A phenylalanine, its aromatic ring set in a loop among prolines, aliphatic side chains and a few charged groups, marks this site on the small subunit of a bacterial nitrite reductase (NADH). The binder is a nanobody of 118 residues. All structures and outcomes here are computed, with each predicted complex judged at its interface, and none is measured.

Target sequence: MTAVLEPTWVNVCALRMLPPEHGVAVLLPSGEQIAVFRTQDDELFALDNLDPVSGAAVLSRGIVGDRAGRPVVSSPMHKQAFDLRTGRCLDDPTIFVRAHPVRLVAETVQVGRP

Starting nanobody: QVQLQESGGGLVQPGGSLRLSCIASGRTDSTFTMGWFRQVPGKERTFVSGIILYTDYTYYVNSVKGRFTISRDRAKNTVYLQMNSLKPEDTAVYYCAARARGREGLYWGQGTQVTVSS

Backbone model:
Amino acid sequence: MTAVLEPTWVNVCALRMLPPEHGVAVLLPSGEQIAVFRTQDDELFALDNLDPVSGAAVLSRGIVGDRAGRPVVSSPMHKQAFDLRTGRCLDDPTIFVRAHPVRLVAETVQVGRP
Amino acid sequence: QVQLQESGGGLVQPGGSLRLSCIASGRTDSTFTMGWFRQVPGKERTFVSGIILYTDYTYYVNSVKGRFTISRDRAKNTVYLQMNSLKPEDTAVYYCAARARGREGLYWGQGTQVTVSS
């Protein structure tokens, strides 16, 4: 098993485009659509925007919240709650989306790519 | 409408390896996750590992991380579970499962027995 390499960081949006308690959809140069979220505690998270249950790219429009201390986003289509750190659905282990590393550098949000 | 067929189970010594296969057939176009569950007699099936079919992103429960690897071959419509460093507590019937849009429950395979004993 080879060691995991450092992610390639891609600029995705300015922080000002991401209000607290909200998500925004961003299109990466690869054509992938990422949902980037900011919590009321100013944590940043990134998940694939595609909701696998509905097949629609809508997670950025979900409701950011908290379930028992976990930051989550609830899908607008089927109300599944996804853990923002891991991309796992809290109620069903077979439902999950890819979580991406995210960071803030000089007012720019960056997403890590493998 | 999705049929799943597992193979590759068997008896191994602790520390040994097995590779499970699951071939999916039928109407697979709406399937978005495939994965593995396992069941010890008298207990409920528990999730082991899954793969998102449109990205190949994988997930593992903590008890198998670093020992098990899920992968797939798109051309053969097959998902694999490579199980290394097997322990007696891995003994179970392993079920392939698939989740598809528009279906409330999971599709299940028939199960394949894995037995790890010294």

Numbering runs sequentially along each chain, without an antibody numbering scheme. Every swap is in the nanobody, and each round is built on and compared with the best design so far.

Round 1. What does p.Ile52Asp/p.Arg99Thr do to the starting design?

Result: The variant ranks far worse, with no reliable docking position. The binder's Ile52, in CDR2, lies against target Phe96 and Val97. Its Arg99, in CDR3, forms a salt bridge with target Asp92, hydrogen-bonds to Thr94 and touches Ile95. Aspartate brings charge to a greasy patch, while threonine cannot form a salt bridge, so either swap could be responsible.

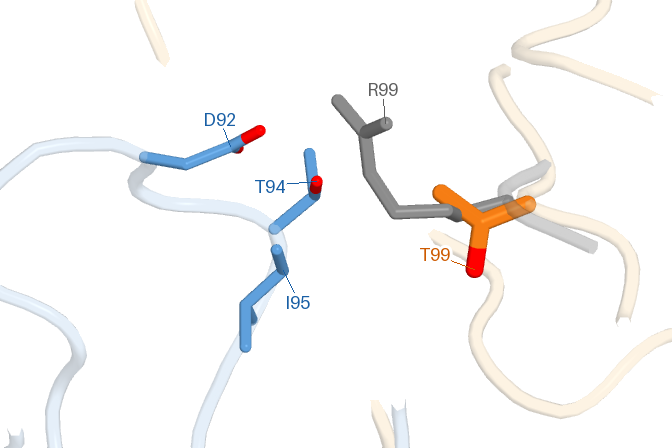
Binder p.Arg99Thr, overlaid on the earlier pose near target Asp92, Thr94 and Ile95, with the old side chain gray, the new one orange and target residues blue. Here and below, any dashes link polar atoms that lie close in one sampled model; a bond that most other predictions lack is treated as absent in the text.

Round 2. How does the design fare with leucines in CDR1 and CDR3, p.Phe32Leu/p.Arg101Leu?

Result: By the model, it is much less likely to bind. Binder Phe32 covers target Pro52 and Val53, while binder Arg101 hydrogen-bonds to the backbone of that proline and leans on target Val53 and Ser54. Leucine offers neither a broad ring nor a side-chain hydrogen bond. Both swaps affect the same target loop, which may be why no convincing complex emerges.

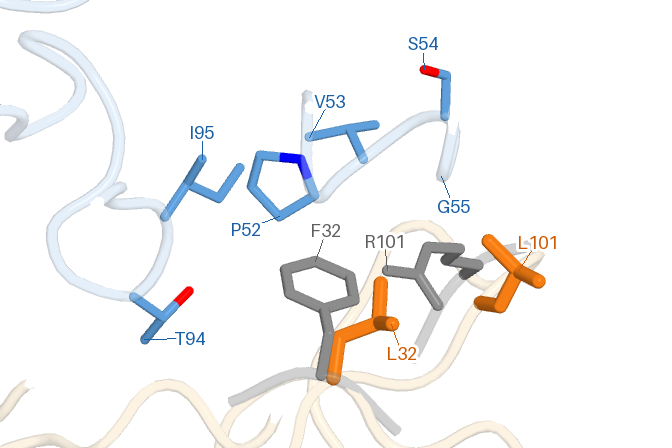
Binder p.Phe32Leu/p.Arg101Leu, overlaid on the earlier pose near target Pro52, Val53 and Ser54.

Round 3. What follows from p.Phe32Trp/p.Tyr59Glu?

Result: The modelled interaction gets much weaker, and its geometry becomes uncertain. The binder's Tyr59, in CDR2, hydrogen-bonds to target Arg88 and rests against it and Phe96. Glutamate could in principle pair with the arginine, but gives up the ring. Tryptophan may also be too bulky beside target Pro52 and Val53; the two effects cannot be separated.

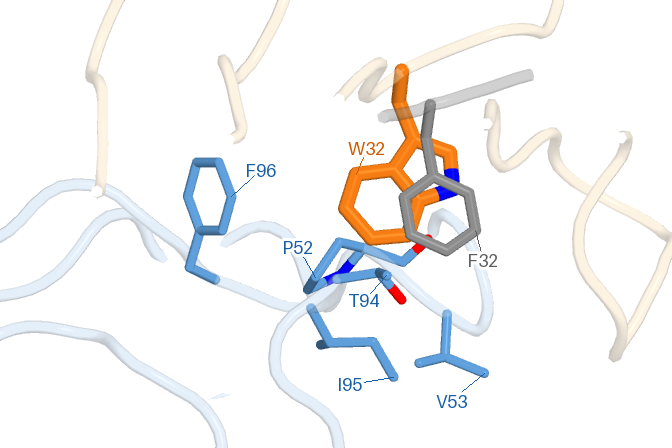
Binder p.Phe32Trp near target Pro52, Val53 and Ile95.

Round 4. What happens when CDR2 takes p.Gly50Gln?

Result: This swap alone is predicted to weaken binding greatly, leaving no dependable pose. Binder Gly50 only grazes target Phe96. Glycine has no side chain, so a likely explanation is that it leaves room for the target's ring, room that glutamine would fill.

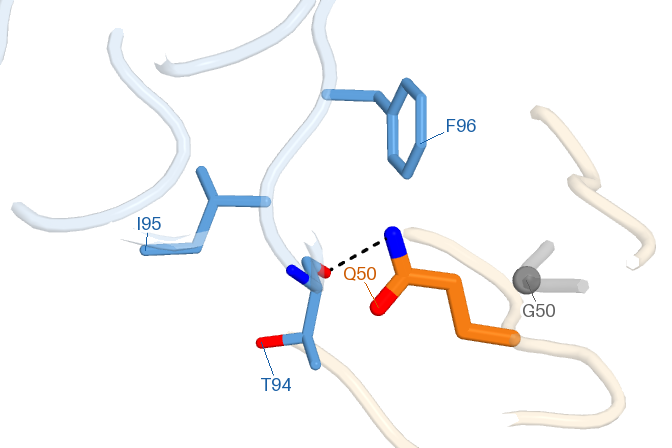
Binder p.Gly50Gln near target Thr94, Ile95 and Phe96.

Round 5. And the neighboring swap, p.Ile51Phe?

Result: It ranks better and becomes the best design so far. Either side chain at binder position 51 makes only glancing contact with target Phe96. Elsewhere, binder Ile52 gains contact with target Pro52, and binder Arg101 loses its hydrogen bond to that proline's backbone. The larger side chain may adjust how CDR2 sits, but the contacts do not clearly explain the gain.

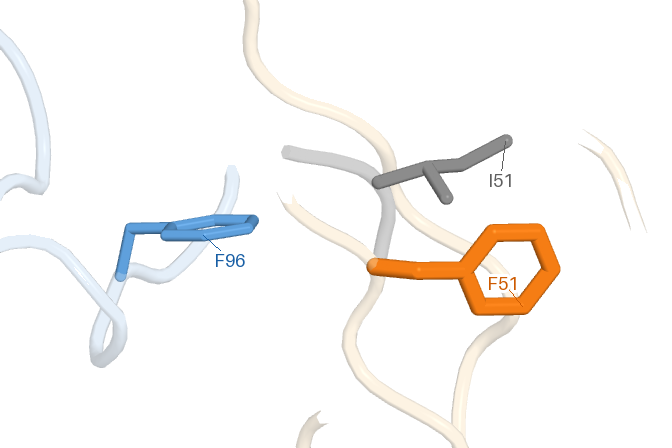
Binder p.Ile51Phe near target Phe96.

Round 6. With Phe51 carried forward, what is the effect of p.Phe32Tyr/p.Gly50Trp?

Result: The pair ranks far worse, and the model cannot place it with confidence. Binder Phe32 now sits among target Pro52, Val53 and Ile95, nonpolar surroundings that may not suit an added hydroxyl. Tryptophan at binder position 50 could be enough to explain the loss, since even glutamine is poorly tolerated there.

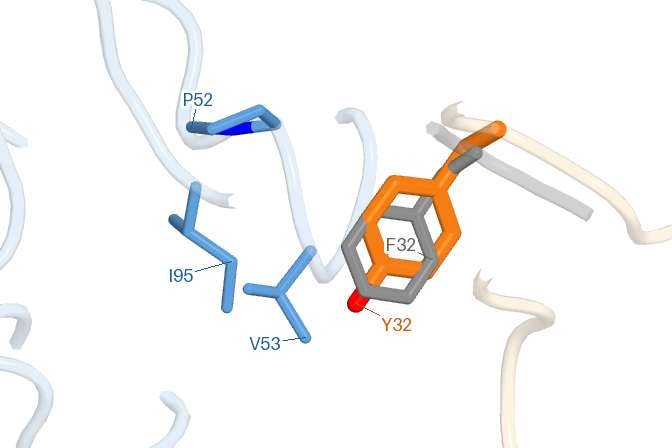
Binder p.Phe32Tyr, overlaid on the earlier pose near target Pro52, Val53 and Ile95.

Round 7. How does p.Phe32Leu/p.Arg99Lys compare?

Result: Predicted binding weakens sharply, with no trustworthy arrangement of the chains. Lysine retains the positive charge that the binder presents to target Asp92, although it has fewer ways to hydrogen-bond. Leucine remains hydrophobic but may cover target Pro52, Val53 and Ile95 less fully. This round alone cannot assign the loss.

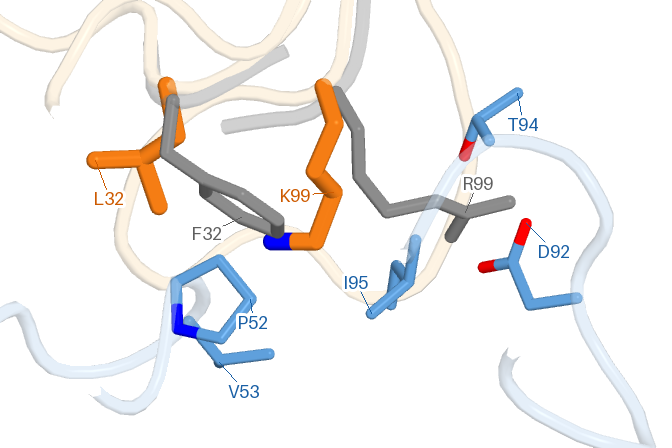
Binder p.Phe32Leu/p.Arg99Lys, overlaid on the earlier pose near target Pro52, Val53, Asp92 and Ile95.

Round 8. What does the model make of p.Tyr54Lys/p.Arg99Thr?

Result: It finds the variant much less likely to bind and settles on no firm pose. The binder's Tyr54, in CDR2, lies on target Leu50, which offers a lysine no charged partner. Threonine again removes the charge facing target Asp92. That shared feature with round 1 is suggestive, though both rounds include another swap.

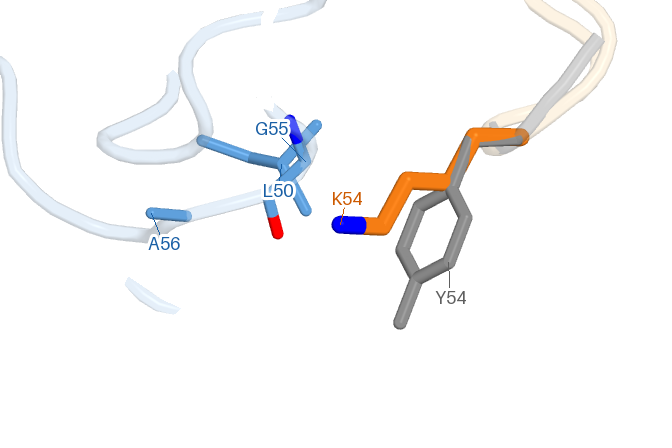
Binder p.Tyr54Lys, overlaid on the earlier pose near target Leu50, Gly55 and Ala56.

Round 9. What does p.Tyr59Val do on its own?

Result: The design ranks far worse. Valine still touches target Phe96, but loses both the hydrogen bond and the packing with target Arg88. Other contacts shuffle: binder Arg101 regains its bond to the backbone of target Pro52, while binder Phe47 leaves target Thr94. Hydrophobic contact alone seems insufficient at position 59, which probably needs to reach the arginine.

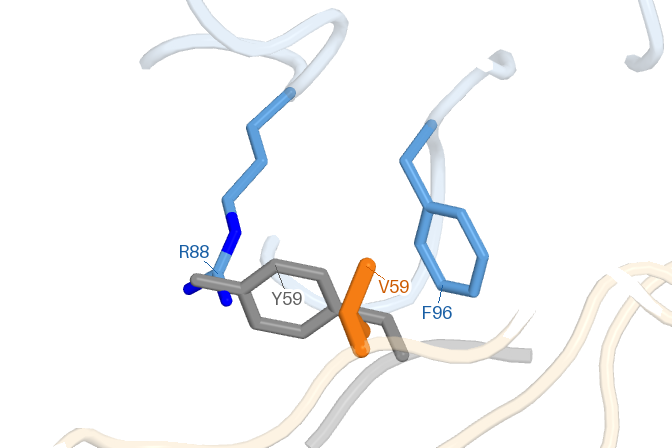
Binder p.Tyr59Val near target Arg88 and Phe96.

Round 10. What is the outcome of p.Thr33His/p.Arg99Gln?

Result: The modelled interaction is much weaker, with no well-defined pose. Binder Thr33, in CDR1, nestles against target Thr94 and hydrogen-bonds to its backbone, a fit that histidine may be too large to copy. Glutamine can hydrogen-bond but cannot form the salt bridge to target Asp92. Both swaps disturb partners of the same target threonine.

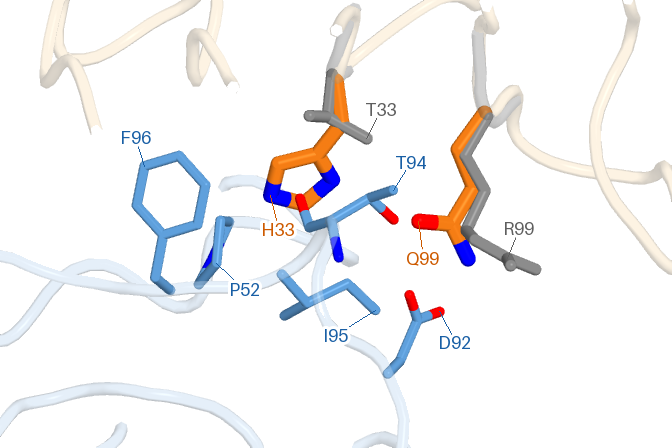
Binder p.Thr33His/p.Arg99Gln, overlaid on the earlier pose near target Asp92, Thr94 and Phe96.

Round 11. How do two CDR2 swaps, p.Ile52Asn/p.Tyr59His, affect the design?

Result: They are predicted to strengthen binding greatly, and both are carried forward. Binder Asn52 gives up isoleucine's contact with target Pro52, but stays against Phe96 and hydrogen-bonds to its backbone. Binder His59 preserves tyrosine's interactions with target Arg88 and Phe96, adding packing and a backbone hydrogen bond at Pro93.

Both side chains can donate hydrogen bonds, which plausibly suits this loop's accessible backbone, though neither can be credited alone. The gain comes even as the binder's framework Lys65 moves near the like-charged target Arg88.

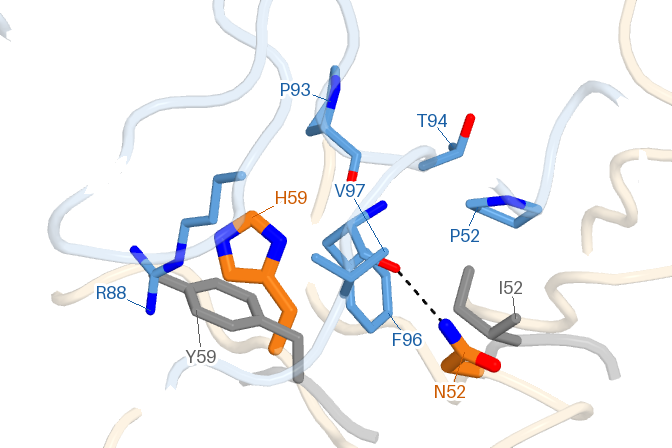
Binder p.Ile52Asn/p.Tyr59His near target Arg88, Pro93 and Phe96.

Round 12. What comes of p.Tyr57Pro, also in CDR2?

Result: The ranking is about the same, and the swap is not kept. Proline meets target Phe96, Val97 and Arg98 just as tyrosine does, so an aromatic ring appears unnecessary here. Binder Thr55 picks up a hydrogen bond to target Asp48, without a net benefit.

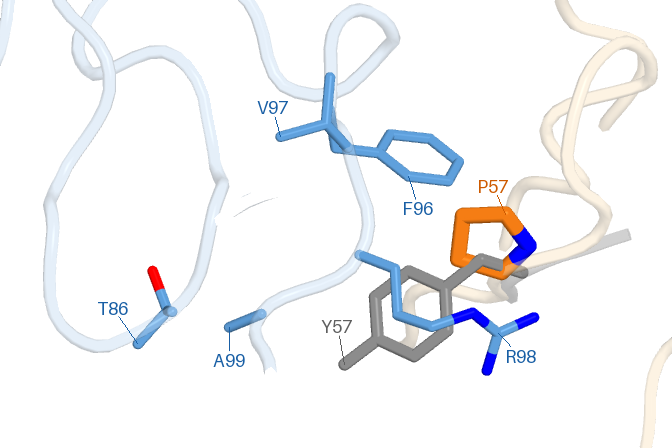
Binder p.Tyr57Pro near target Phe96, Val97 and Arg98.

Round 13. How does CDR3 respond to p.Arg101Ile?

Result: The variant is less likely to bind, by the model. Binder Arg101 lies along target Val53 and Ser54, whereas isoleucine merely brushes the stretch from Pro52 to Gly55. A long, flexible side chain probably follows this loop better than a short, branched one.

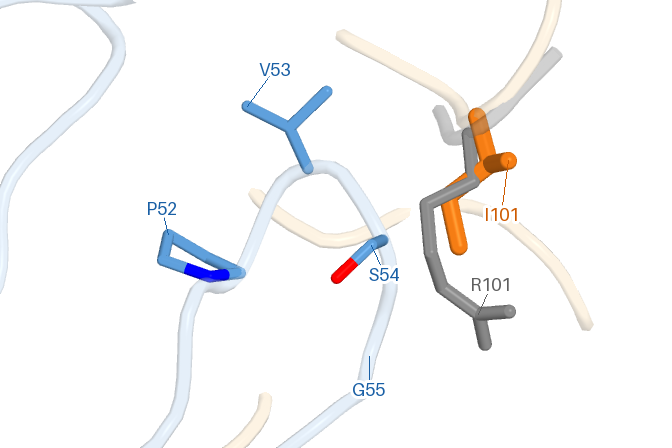
Binder p.Arg101Ile near target Pro52, Val53, Ser54 and Gly55.

Round 14. What changes with p.Thr33Asn/p.Phe51Val?

Result: The design ranks far worse. Binder Asn33 keeps the backbone hydrogen bond to target Thr94 and even adds contact with Phe96, while binder Val51 remains at the fringe of the interface. The contacts do not account for the drop. Loss of bulk at position 51 would fit round 5, but asparagine may also contribute.

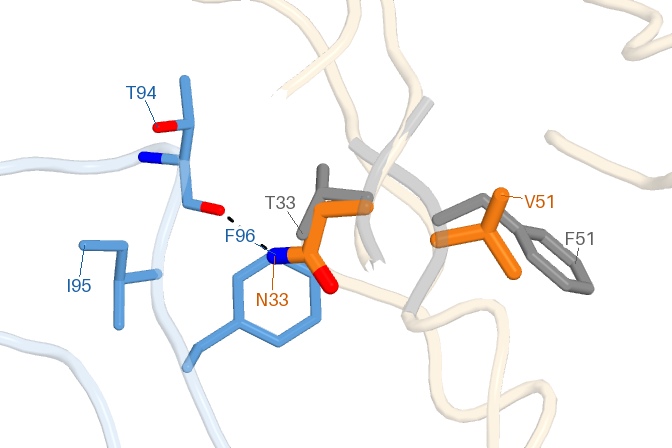
Binder p.Thr33Asn/p.Phe51Val near target Thr94, Ile95 and Phe96.

Round 15. Where does p.Asp56Asn/p.Arg99Lys leave the design?

Result: Predicted binding is essentially unchanged, and neither swap is retained. Binder Asp56, in CDR2, scarcely reaches target Arg98, and asparagine makes no lasting contact. Binder Lys99 keeps the salt bridge to target Asp92, trading the hydrogen bond to Thr94 for packing on Thr94 and Ile95. Binder His59 lets go of target Pro93.

Positive charge thus seems to be the main need at position 99. This also points toward Leu32 as the trouble in round 7, although the background differs.

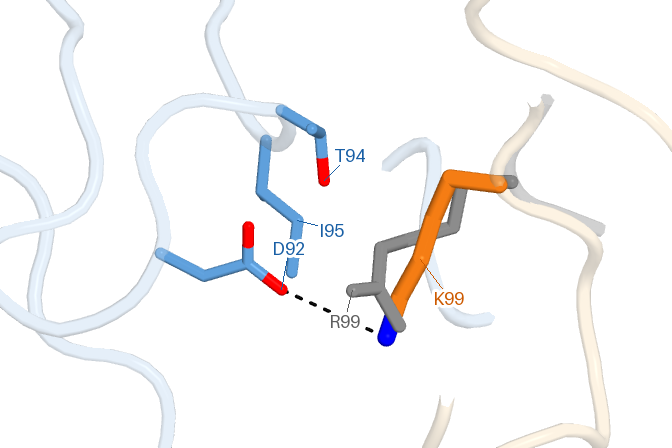
Binder p.Arg99Lys near target Asp92, Thr94 and Ile95.

Round 16. What happens with p.Tyr54Leu/p.Tyr57Pro?

Result: The modelled interaction gets stronger, making this the best design so far. Binder Leu54 takes over tyrosine's contacts with target Leu50 and Pro52, and Pro57 again lies against target Phe96, Val97 and Arg98. Binder Thr55 bonds to target Asp48, and binder Thr33 gains contact with Phe96. Since proline alone makes little difference, the gain probably comes from leucine suiting its nonpolar neighbors, alone or together with proline.

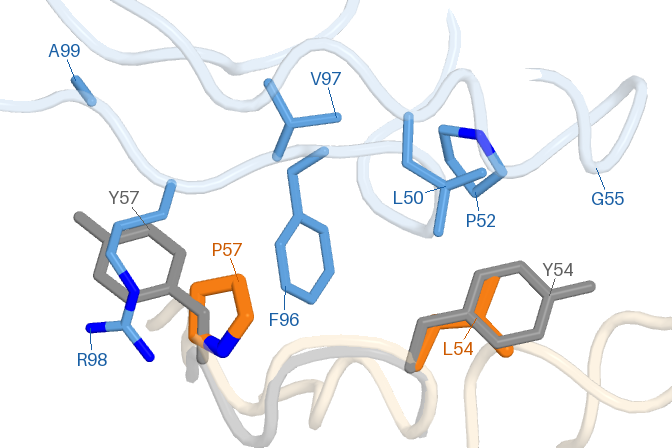
Binder p.Tyr54Leu/p.Tyr57Pro near target Leu50, Pro52, Phe96, Val97 and Arg98.

Round 17. With Leu54 and Pro57 in place, what does p.Phe32Met/p.Arg101Glu do?

Result: It makes binding far less likely in the model, which yields no credible pose. Methionine replaces the flat ring against target Pro52, Val53 and Ile95 with a flexible chain. Glutamate reverses the binder's charge along target Val53, Ser54 and Gly55, not far from Asp51. Either could loosen the hold on this loop.

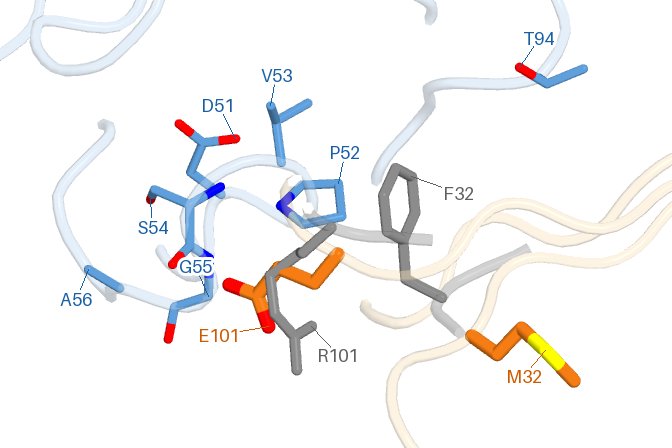
Binder p.Phe32Met/p.Arg101Glu, overlaid on the earlier pose near target Asp51, Pro52, Val53 and Ser54.

Round 18. What is the effect of p.Thr55Phe in CDR2?

Result: A large weakening of binding is predicted. Binder Thr55 hydrogen-bonds to target Asp48 and, through its own backbone, to Arg98. Phenylalanine rests on target Leu50 and Arg98 but makes neither bond. Binder Leu54 also loses target Leu50, and Pro57 loses Val97, suggesting that the ring displaces its neighbors.

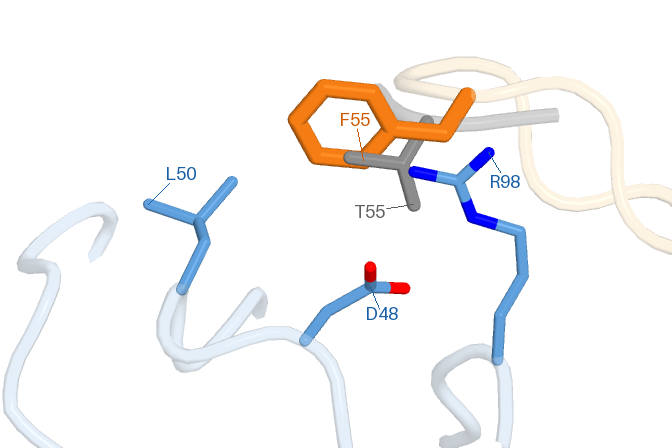
Binder p.Thr55Phe near target Asp48, Leu50 and Arg98.

Round 19. How does p.Asp56His/p.Pro57Lys turn out?

Result: It ranks far worse. Binder His56 finds no steady partner, and Lys57 retains target Phe96 and Arg98 but loses Val97. Binder Thr55 loses its hydrogen bonds to target Asp48 and Arg98, although binder Arg101 recovers its bond to the backbone of target Pro52. Removing an acid and adding a base beside target Arg98 may be unfavorable, or the turn may change shape.

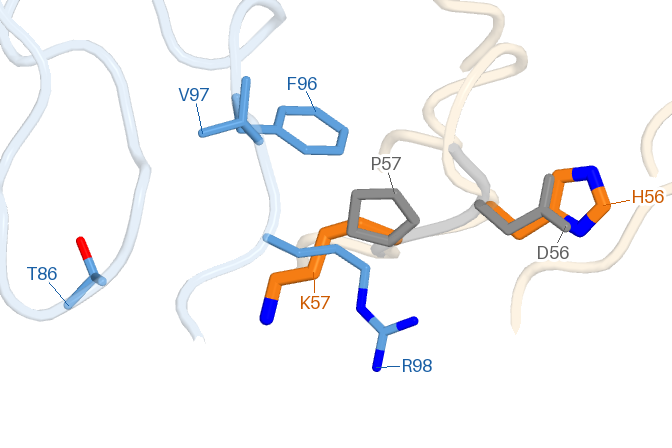
Binder p.Asp56His/p.Pro57Lys near target Phe96, Val97 and Arg98.

The best design overall comes from round 16 and carries p.Ile51Phe/p.Ile52Asn/p.Tyr54Leu/p.Tyr57Pro/p.Tyr59His, all in CDR2. It ranks far better than the start and has a confidently predicted interface.

Final nanobody: QVQLQESGGGLVQPGGSLRLSCIASGRTDSTFTMGWFRQVPGKERTFVSGFNLLTDPTHYVNSVKGRFTISRDRAKNTVYLQMNSLKPEDTAVYYCAARARGREGLYWGQGTQVTVSS

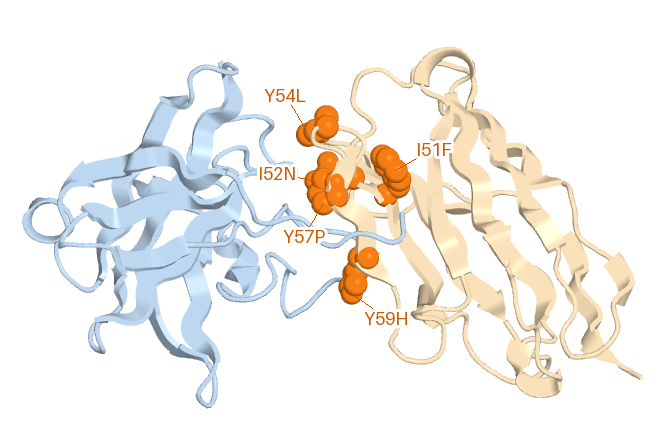
The final complex, with the target pale blue, the binder pale orange and side chains that differ from the start as orange spheres.

The predictions favor a binder that surrounds target Phe96 and hydrogen-bonds to the backbone of its loop. Binder Thr33, Asn52 and His59 supply those bonds, with His59 also reaching target Arg88. Position 99 appears to need a positive side chain for target Asp92, while framework Phe37 and Phe47 and CDR3 Leu106 rest on target Thr94.

Along the target stretch from Asp48 to Gly55, the model favors a small polar residue at binder position 55, leucine at 54, a long arginine at 101 and apparently phenylalanine at 32, though that residue is never swapped alone. Within CDR2 it prefers glycine at 50 and a bulky phenylalanine at 51, and accepts proline or tyrosine at 57. The predictions argue against crowding positions 50 or 55, putting a short hydrophobic side chain at 59 or 101 and, less certainly, removing the charge at 99 or adding positive charge beside target Arg98.